Interviewer: The target is a prophage regulatory protein from Hyphomicrobiales, possibly a single domain of it.

Target sequence: MHTGAANDNFPERLLKLREVRAITSLGTSTIYRRMSVGTFPKPLVLSDACVRWKESTVLAWISALPVAA

Starting antibody Fv: VH: QVQLQQPGAEVVKPGASVRLSCKASGYIFRDYYINWVKQRPGQGLEWIGNIDPLYGETNHNEKFKSKATLTADTSSSTAYMQLSSLTSDDSAVYYCARSRLGMLFFDYWGQGTTLTVSS VL: DVQMTQSPASLSVSVGETVTITCRASENIDGYLAWYQQKQGKSPQLLVYAASKLEAGVPSRFSGSGSGTQYSLKINSLQSEDFGSYYCQHYLGLPVTFGSGTKLEIK

The predicted pose of the binder on its target:
Amino acid sequence: MHTGAANDNFPERLLKLREVRAITSLGTSTIYRRMSVGTFPKPLVLSDACVRWKESTVLAWISALPVAA
Amino acid sequence: QVQLQQPGAEVVKPGASVRLSCKASGYIFRDYYINWVKQRPGQGLEWIGNIDPLYGETNHNEKFKSKATLTADTSSSTAYMQLSSLTSDDSAVYYCARSRLGMLFFDYWGQGTTLTVSS
Amino acid sequence: DVQMTQSPASLSVSVGETVTITCRASENIDGYLAWYQQKQGKSPQLLVYAASKLEAGVPSRFSGSGSGTQYSLKINSLQSEDFGSYYCQHYLGLPVTFGSGTKLEIK
């Protein structure tokens, strides 16, 4: 089991849009709409039309969401 | 060690413009939105707008859209707000504040710049 | 725009007492609510986000609760460093707006 020590040298995973959709349950249009107003993290741009999200950023965003009533 | 450094005070004449600065340190500046918040003496807080320093995209409270222009310089890790056509109603403390990633609440605040518009 | 109504406007209390500050949104904000503390002459500091999640480093005597349009910040066993002003803020969408504040004064 990974200990989760303060040293975070664990390699970062870069997620494609479909992987982001899978772990967030958000649709494509919702993700892009939220990004334009600052309510979803922006991706890294690898090339023209090729973007990836850092897994750690997306997971941190999920953990900060309110719990539904 | 996240810090947002703002000048303590600015004094300007009515009708002029002023550019307020917010220098960030201790984190990756381009990754986080910077927000600007107005507080008049003894009064509450008003959100003015924000900027994505990476792409230069801005959002404004409609009340301030013609008053405030937001910019950022990633090479100096500094965000700017220019306020135009200054009047006494613009006298206030202005804070810059960093948004949590993908959220619209503010986890770190600058110390504020006290703007005095004096004729 | 969502309007935030905060009460009470001020409160005079003694160290050791328990305090509850309330905040009402003009429409459902789905738990997208933050609380800030502003000590005299200082900038605001984040206490709570997502209605009930305590920011790192904030003492456990602070707690947030609520859902829908009604939210509260509770301070158990008030300490001398807790005096100052408290603001709620919705962040469901833009523009974000703040409550008018609650000034907490020593009795």

Designer: All structures and outcomes here are computed, and none has been confirmed by experiment.

Interviewer: Numbering sequentially along the heavy chain (HC) and light chain (LC), take LC tyrosine 49 to phenylalanine. Can this mutant out-bind the starting design?

Designer: No, it ties in the prediction. This framework residue rests against the target's Ala64 with either ring. Phenylalanine lacks only the hydroxyl, which suggests that group adds little here. The starting design remains the working design.

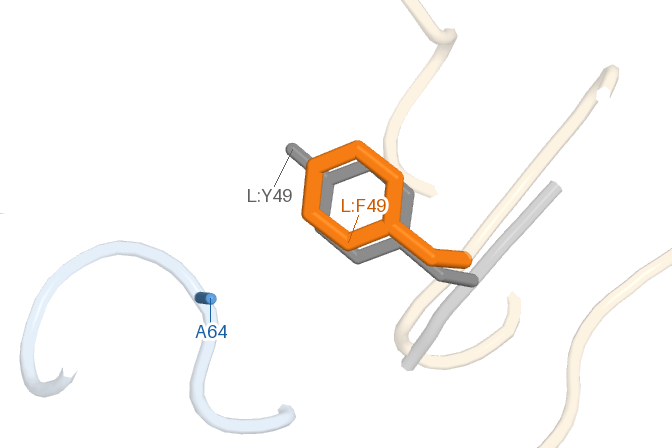
LC tyrosine 49 to phenylalanine beside target Ala64, with the old side chain gray, the new one orange and the target blue. The close-ups each come from a single predicted structure, whose polar contacts are dashed; the text follows the consensus of the predictions, so the two can differ.

Interviewer: How would you tag LC tyrosine 32 to isoleucine: better, worse or a tie?

Designer: Worse, by a large predicted margin. LC Tyr32, in CDR-L1, lies against the target's Pro66, while the mutant has no reliable placement on the target. Aromatic faces pair well with proline rings, and a branched aliphatic side chain probably cannot supply that surface. Tyrosine stays.

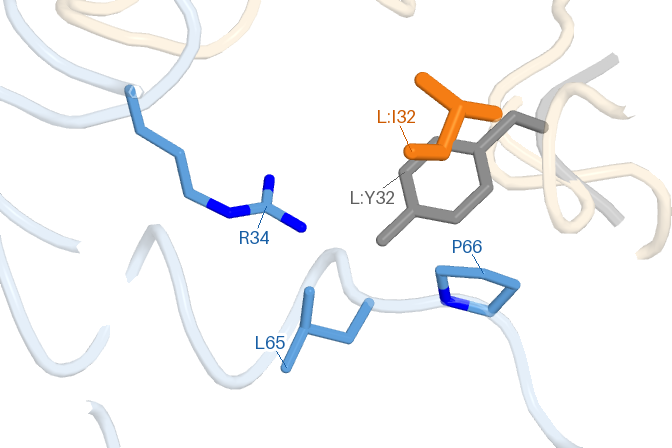
LC tyrosine 32 to isoleucine, with target Arg34, Leu65 and Pro66.

Interviewer: Does HC glycine 102 to arginine enhance binding?

Designer: No, it sharply reduces predicted binding. HC Gly102 sits in CDR-H3 and hydrogen-bonds through its backbone to the target's Trp61. With arginine, the complex is too uncertain to read contacts from. A long side chain may simply not fit where the backbone comes so close.

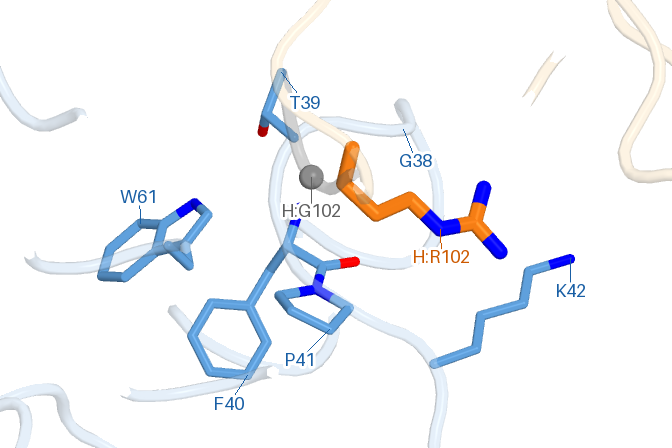
HC glycine 102 to arginine, with target Gly38 through Lys42 and Trp61.

Interviewer: What is the net effect of HC glycine 102 to lysine?

Designer: A large net loss in predicted binding. Again, glycine's backbone bond to target Trp61 gives way to an uncertain pose. Lysine is slimmer than arginine, but both are long and positive, so these mutants cannot separate bulk from charge.

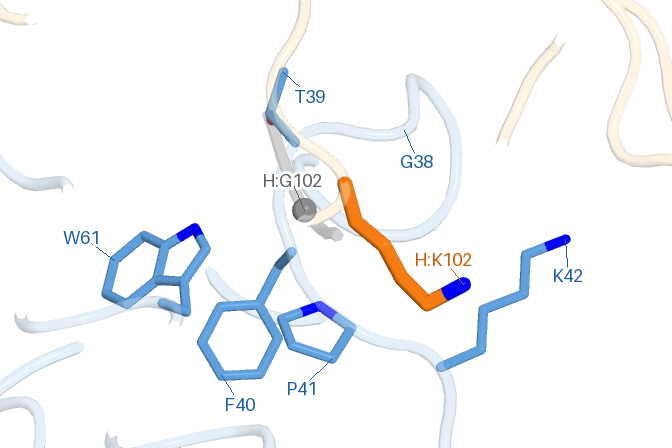
HC glycine 102 to lysine, with target Gly38 through Lys42 and Trp61.

Interviewer: Would HC glycine 102 to isoleucine be preferred over the working design?

Designer: No, the working design is predicted to bind far better. Isoleucine is uncharged and still yields no dependable pose, so charge alone is an unlikely explanation. I infer that the loop needs glycine's small size, or its backbone freedom, to reach target Trp61. Glycine stays.

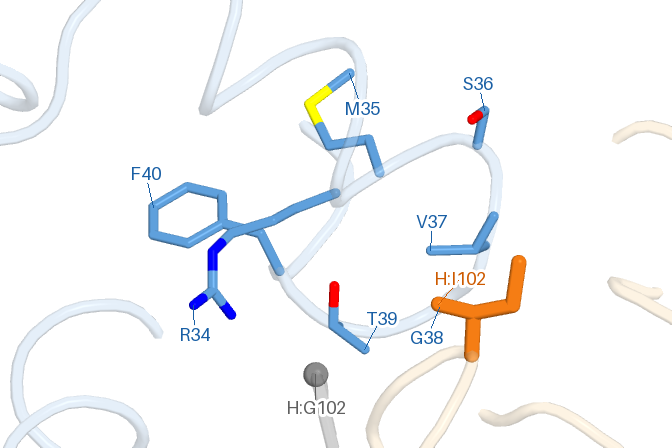
HC glycine 102 to isoleucine, laid onto the earlier design's pose, with target Arg34 through Phe40.

Interviewer: Can the mutant with HC leucine 101 to valine out-bind the working design?

Designer: No, it falls far short in the prediction. HC Leu101, also in CDR-H3, only grazes the target's Thr57 and Trp61, yet the shorter valine leaves the binding arrangement unresolved. Such faint contacts do not explain so large a drop. Leucine stays.

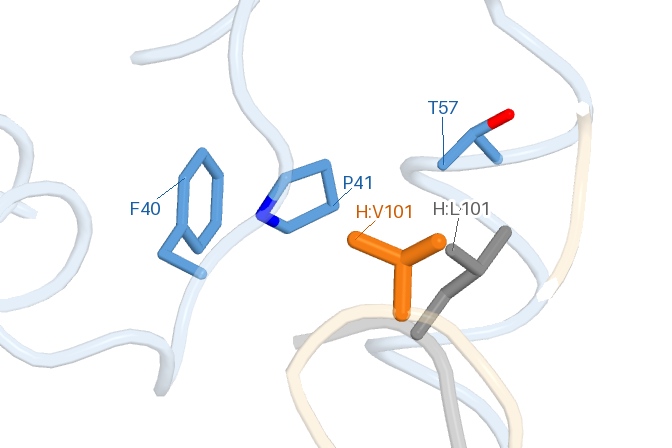
HC leucine 101 to valine, with target Phe40, Pro41 and Thr57.

Interviewer: Better, worse or a tie for LC tyrosine 32 to aspartate?

Designer: Much worse, as modelled, with no trustworthy pose. A small charged group replaces the ring that covers target Pro66. Since hydrophobic isoleucine also loses here, the likely requirement is tyrosine's broad, flat shape. The edit is dropped.

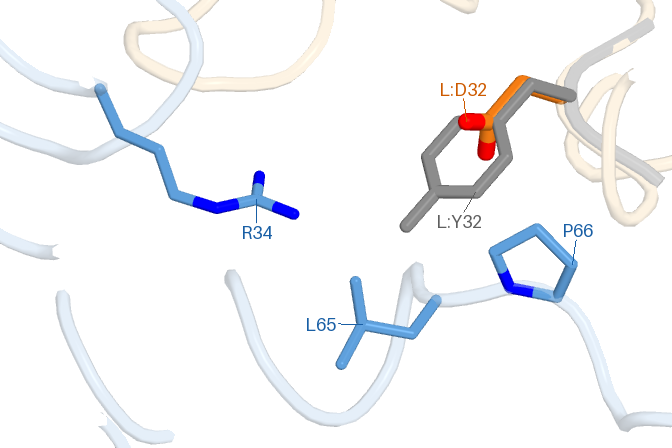
LC tyrosine 32 to aspartate, laid onto the earlier design's pose, with target Arg34, Leu65 and Pro66.

Interviewer: Does HC tyrosine 33 to tryptophan enhance binding?

Designer: Yes, it enhances predicted binding. In CDR-H1, the tyrosine hydrogen-bonds to the backbone of target Met35 and leans on Gly38 and Lys42. Tryptophan gives up that bond and the Lys42 contact, and lies across Ser36, Val37 and Gly38. Its wider ring plausibly covers these small residues, where the helix ends, well enough to outweigh the lost bond. This becomes the working design.

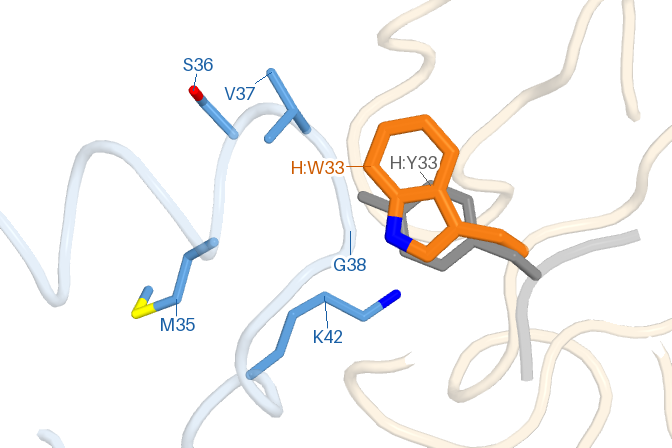
HC tyrosine 33 to tryptophan, with target Met35, Ser36, Val37, Gly38 and Lys42.

Interviewer: With HC Trp33 in place, what is the net effect of HC leucine 101 to glutamate?

Designer: A large net loss is predicted. Leucine still just brushes target Thr57 and Trp61, and the glutamate mutant cannot be placed with confidence. As with valine, the contacts offer no clear reason. The working design is unchanged.

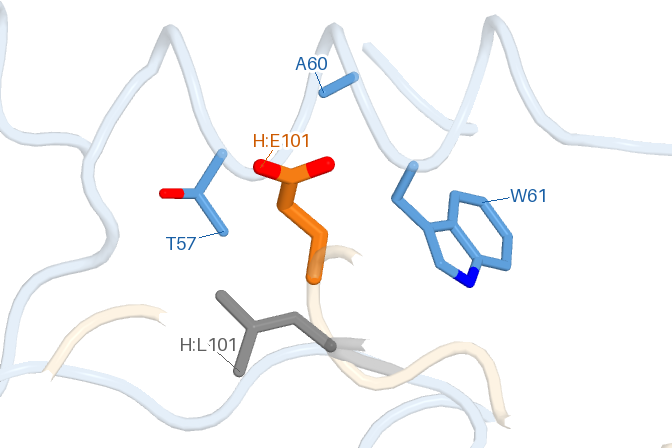
HC leucine 101 to glutamate, with target Thr57, Ala60 and Trp61.

Interviewer: Would HC glutamate 57 to lysine be preferred for engaging the target?

Designer: Yes, it is predicted to bind better. This CDR-H2 glutamate forms a salt bridge with target Lys42 in the starting design, but with HC Trp33 present it merely skims Ser36. Reversing the charge therefore sacrifices no bridge, and lysine settles against Ser36. Its longer reach may help, though a change in overall charge could also contribute. HC Lys57 joins the working design.

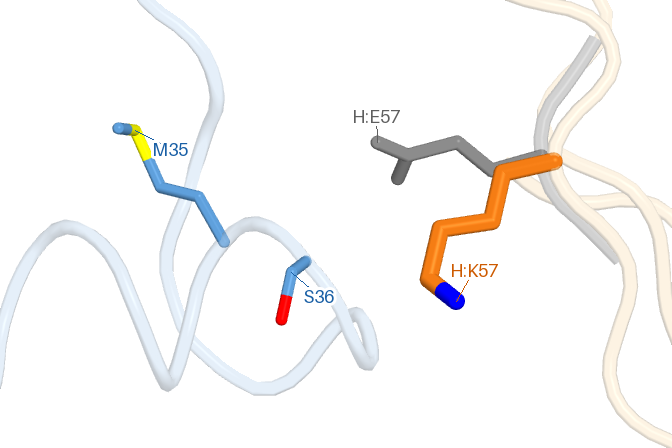
HC glutamate 57 to lysine, with target Met35 and Ser36.

Interviewer: On this background, can HC leucine 101 to glutamate out-bind the working design?

Designer: No, the prediction is a tie. Leucine has only glancing contact with target Pro41, Thr57 and Trp61, while glutamate rests on Pro41 and Thr57. The same edit loses heavily before HC Lys57 arrives, so its cost appears to depend on the rest of the binder. Perhaps the improved design holds its pose more readily. Leucine is kept.

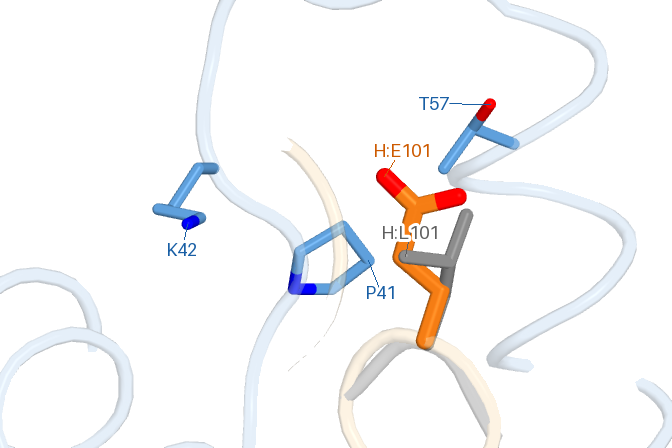
HC leucine 101 to glutamate, with target Pro41, Lys42 and Thr57.

Interviewer: Which tag fits HC methionine 103 to phenylalanine: better, worse or a tie?

Designer: Better, according to the prediction. Both residues at this CDR-H3 position make a backbone-to-backbone hydrogen bond with target Gly38 and nestle against Trp61, Ala64 and Leu65. The partners are the same, so the gain probably comes from fit: a rigid aromatic ring may fill this hydrophobic patch more fully than flexible methionine. HC Phe103 is carried forward.

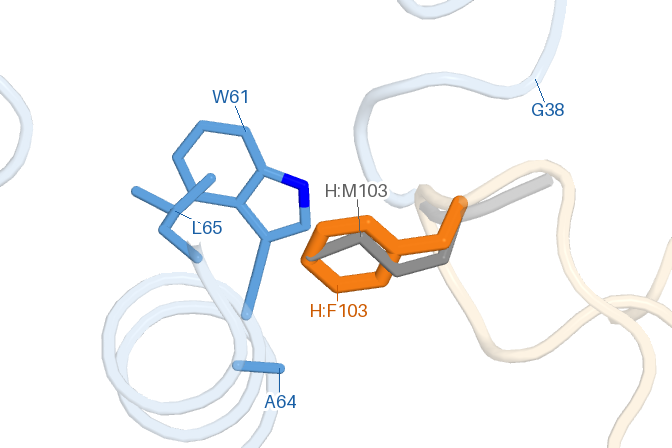
HC methionine 103 to phenylalanine, with target Gly38, Trp61, Ala64 and Leu65.

Interviewer: Does HC leucine 101 to valine enhance binding in this working design?

Designer: No, predicted binding is essentially unaltered. Valine sits against target Pro41, replacing leucine's light touches on Pro41, Thr57 and Trp61. Like glutamate, it is costly on an earlier background and tolerated on a later one. That suggests a peripheral position that matters less once the rest of the interface improves. Leucine remains.

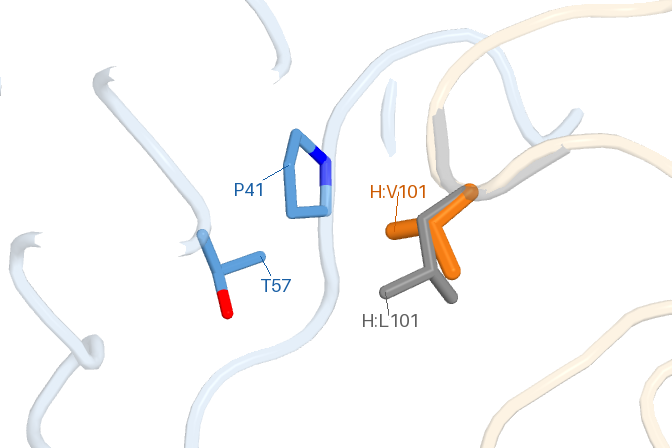
HC leucine 101 to valine, with target Pro41 and Thr57.

Interviewer: What is the net effect of HC glycine 102 to leucine?

Designer: A large net loss in computed binding. Glycine still bonds through its backbone to target Trp61, and leucine leaves no credible pose. Even this improved design does not absorb the change, which supports a need for space or backbone freedom here. Glycine is retained.

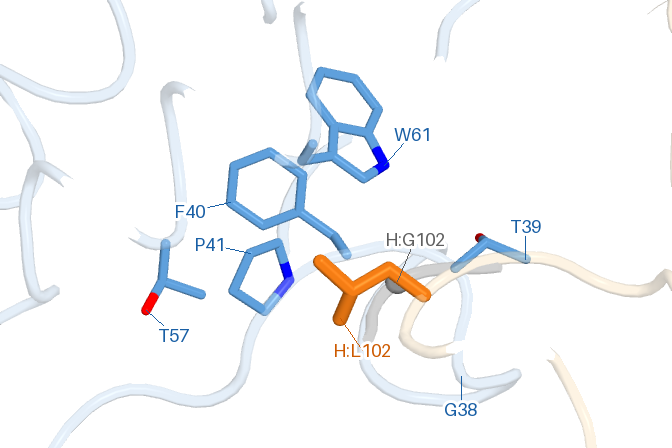
HC glycine 102 to leucine, with target Gly38 through Pro41, Thr57 and Trp61.

Interviewer: Would HC lysine 57 to arginine be preferred over the working design?

Designer: No, neither is predicted to bind better. Lysine by now only grazes target Ser36, and arginine makes fuller contact without a clear gain. Either long, positive side chain seems to serve, so contact with Ser36 may not be the whole reason lysine beats glutamate. Lysine stays.

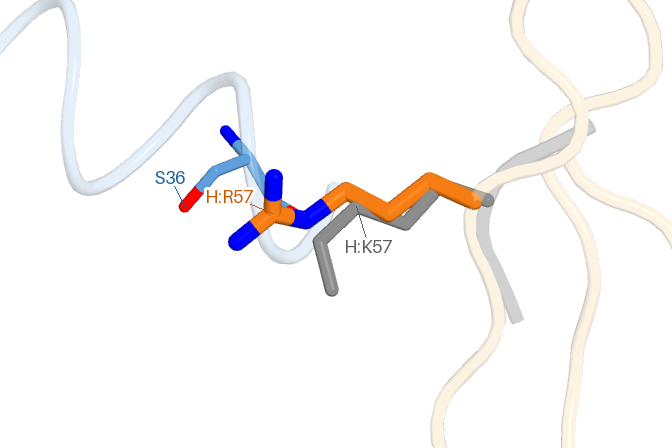
HC lysine 57 to arginine, with target Ser36.

Interviewer: Which design comes out best overall?

Designer: The one combining HC tyrosine 33 to tryptophan, HC glutamate 57 to lysine and HC methionine 103 to phenylalanine. It is predicted to bind far better than the start, with a confidently modelled interface.

Final sequence: VH: QVQLQQPGAEVVKPGASVRLSCKASGYIFRDYWINWVKQRPGQGLEWIGNIDPLYGKTNHNEKFKSKATLTADTSSSTAYMQLSSLTSDDSAVYYCARSRLGFLFFDYWGQGTTLTVSS VL: DVQMTQSPASLSVSVGETVTITCRASENIDGYLAWYQQKQGKSPQLLVYAASKLEAGVPSRFSGSGSGTQYSLKINSLQSEDFGSYYCQHYLGLPVTFGSGTKLEIK

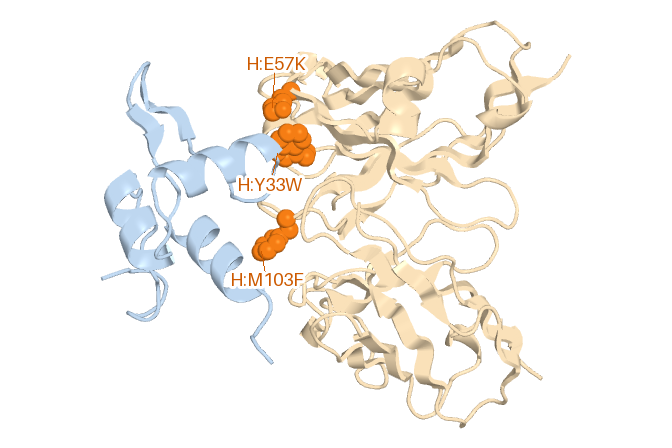
The whole final complex, with the target pale blue, the binder pale orange and the side chains that differ from the start as orange spheres.

Interviewer: What does this target want from a binder?

Designer: The predictions favor aromatic rings on its small and hydrophobic residues: HC Trp33 across target Ser36 to Gly38, HC Phe103 against Trp61, Ala64 and Leu65, and LC Tyr32 on Pro66. They also favor glycine at HC 102, which together with HC Phe103 bonds to the target through the backbone of CDR-H3. At HC 57, lysine does better than glutamate, and arginine matches lysine. LC 49 accepts tyrosine or phenylalanine.

Other modelled contacts are untested by edits. Target Lys42 forms a salt bridge with HC Asp52, lies against HC Tyr55 and hydrogen-bonds to the backbone of HC Arg30. LC Lys53 bonds to the backbone of target Ser63 and Leu65, while HC Leu104, LC Leu94 and LC Ala50 cover target Thr39, Val37 and Pro66, respectively.

The predictions argue against bulky side chains at HC 102, charged or not, and against trading the ring at LC 32 for an aliphatic or acidic group. Leucine is the safest choice at HC 101, where valine and glutamate bring no gain and are tolerated only in the improved designs.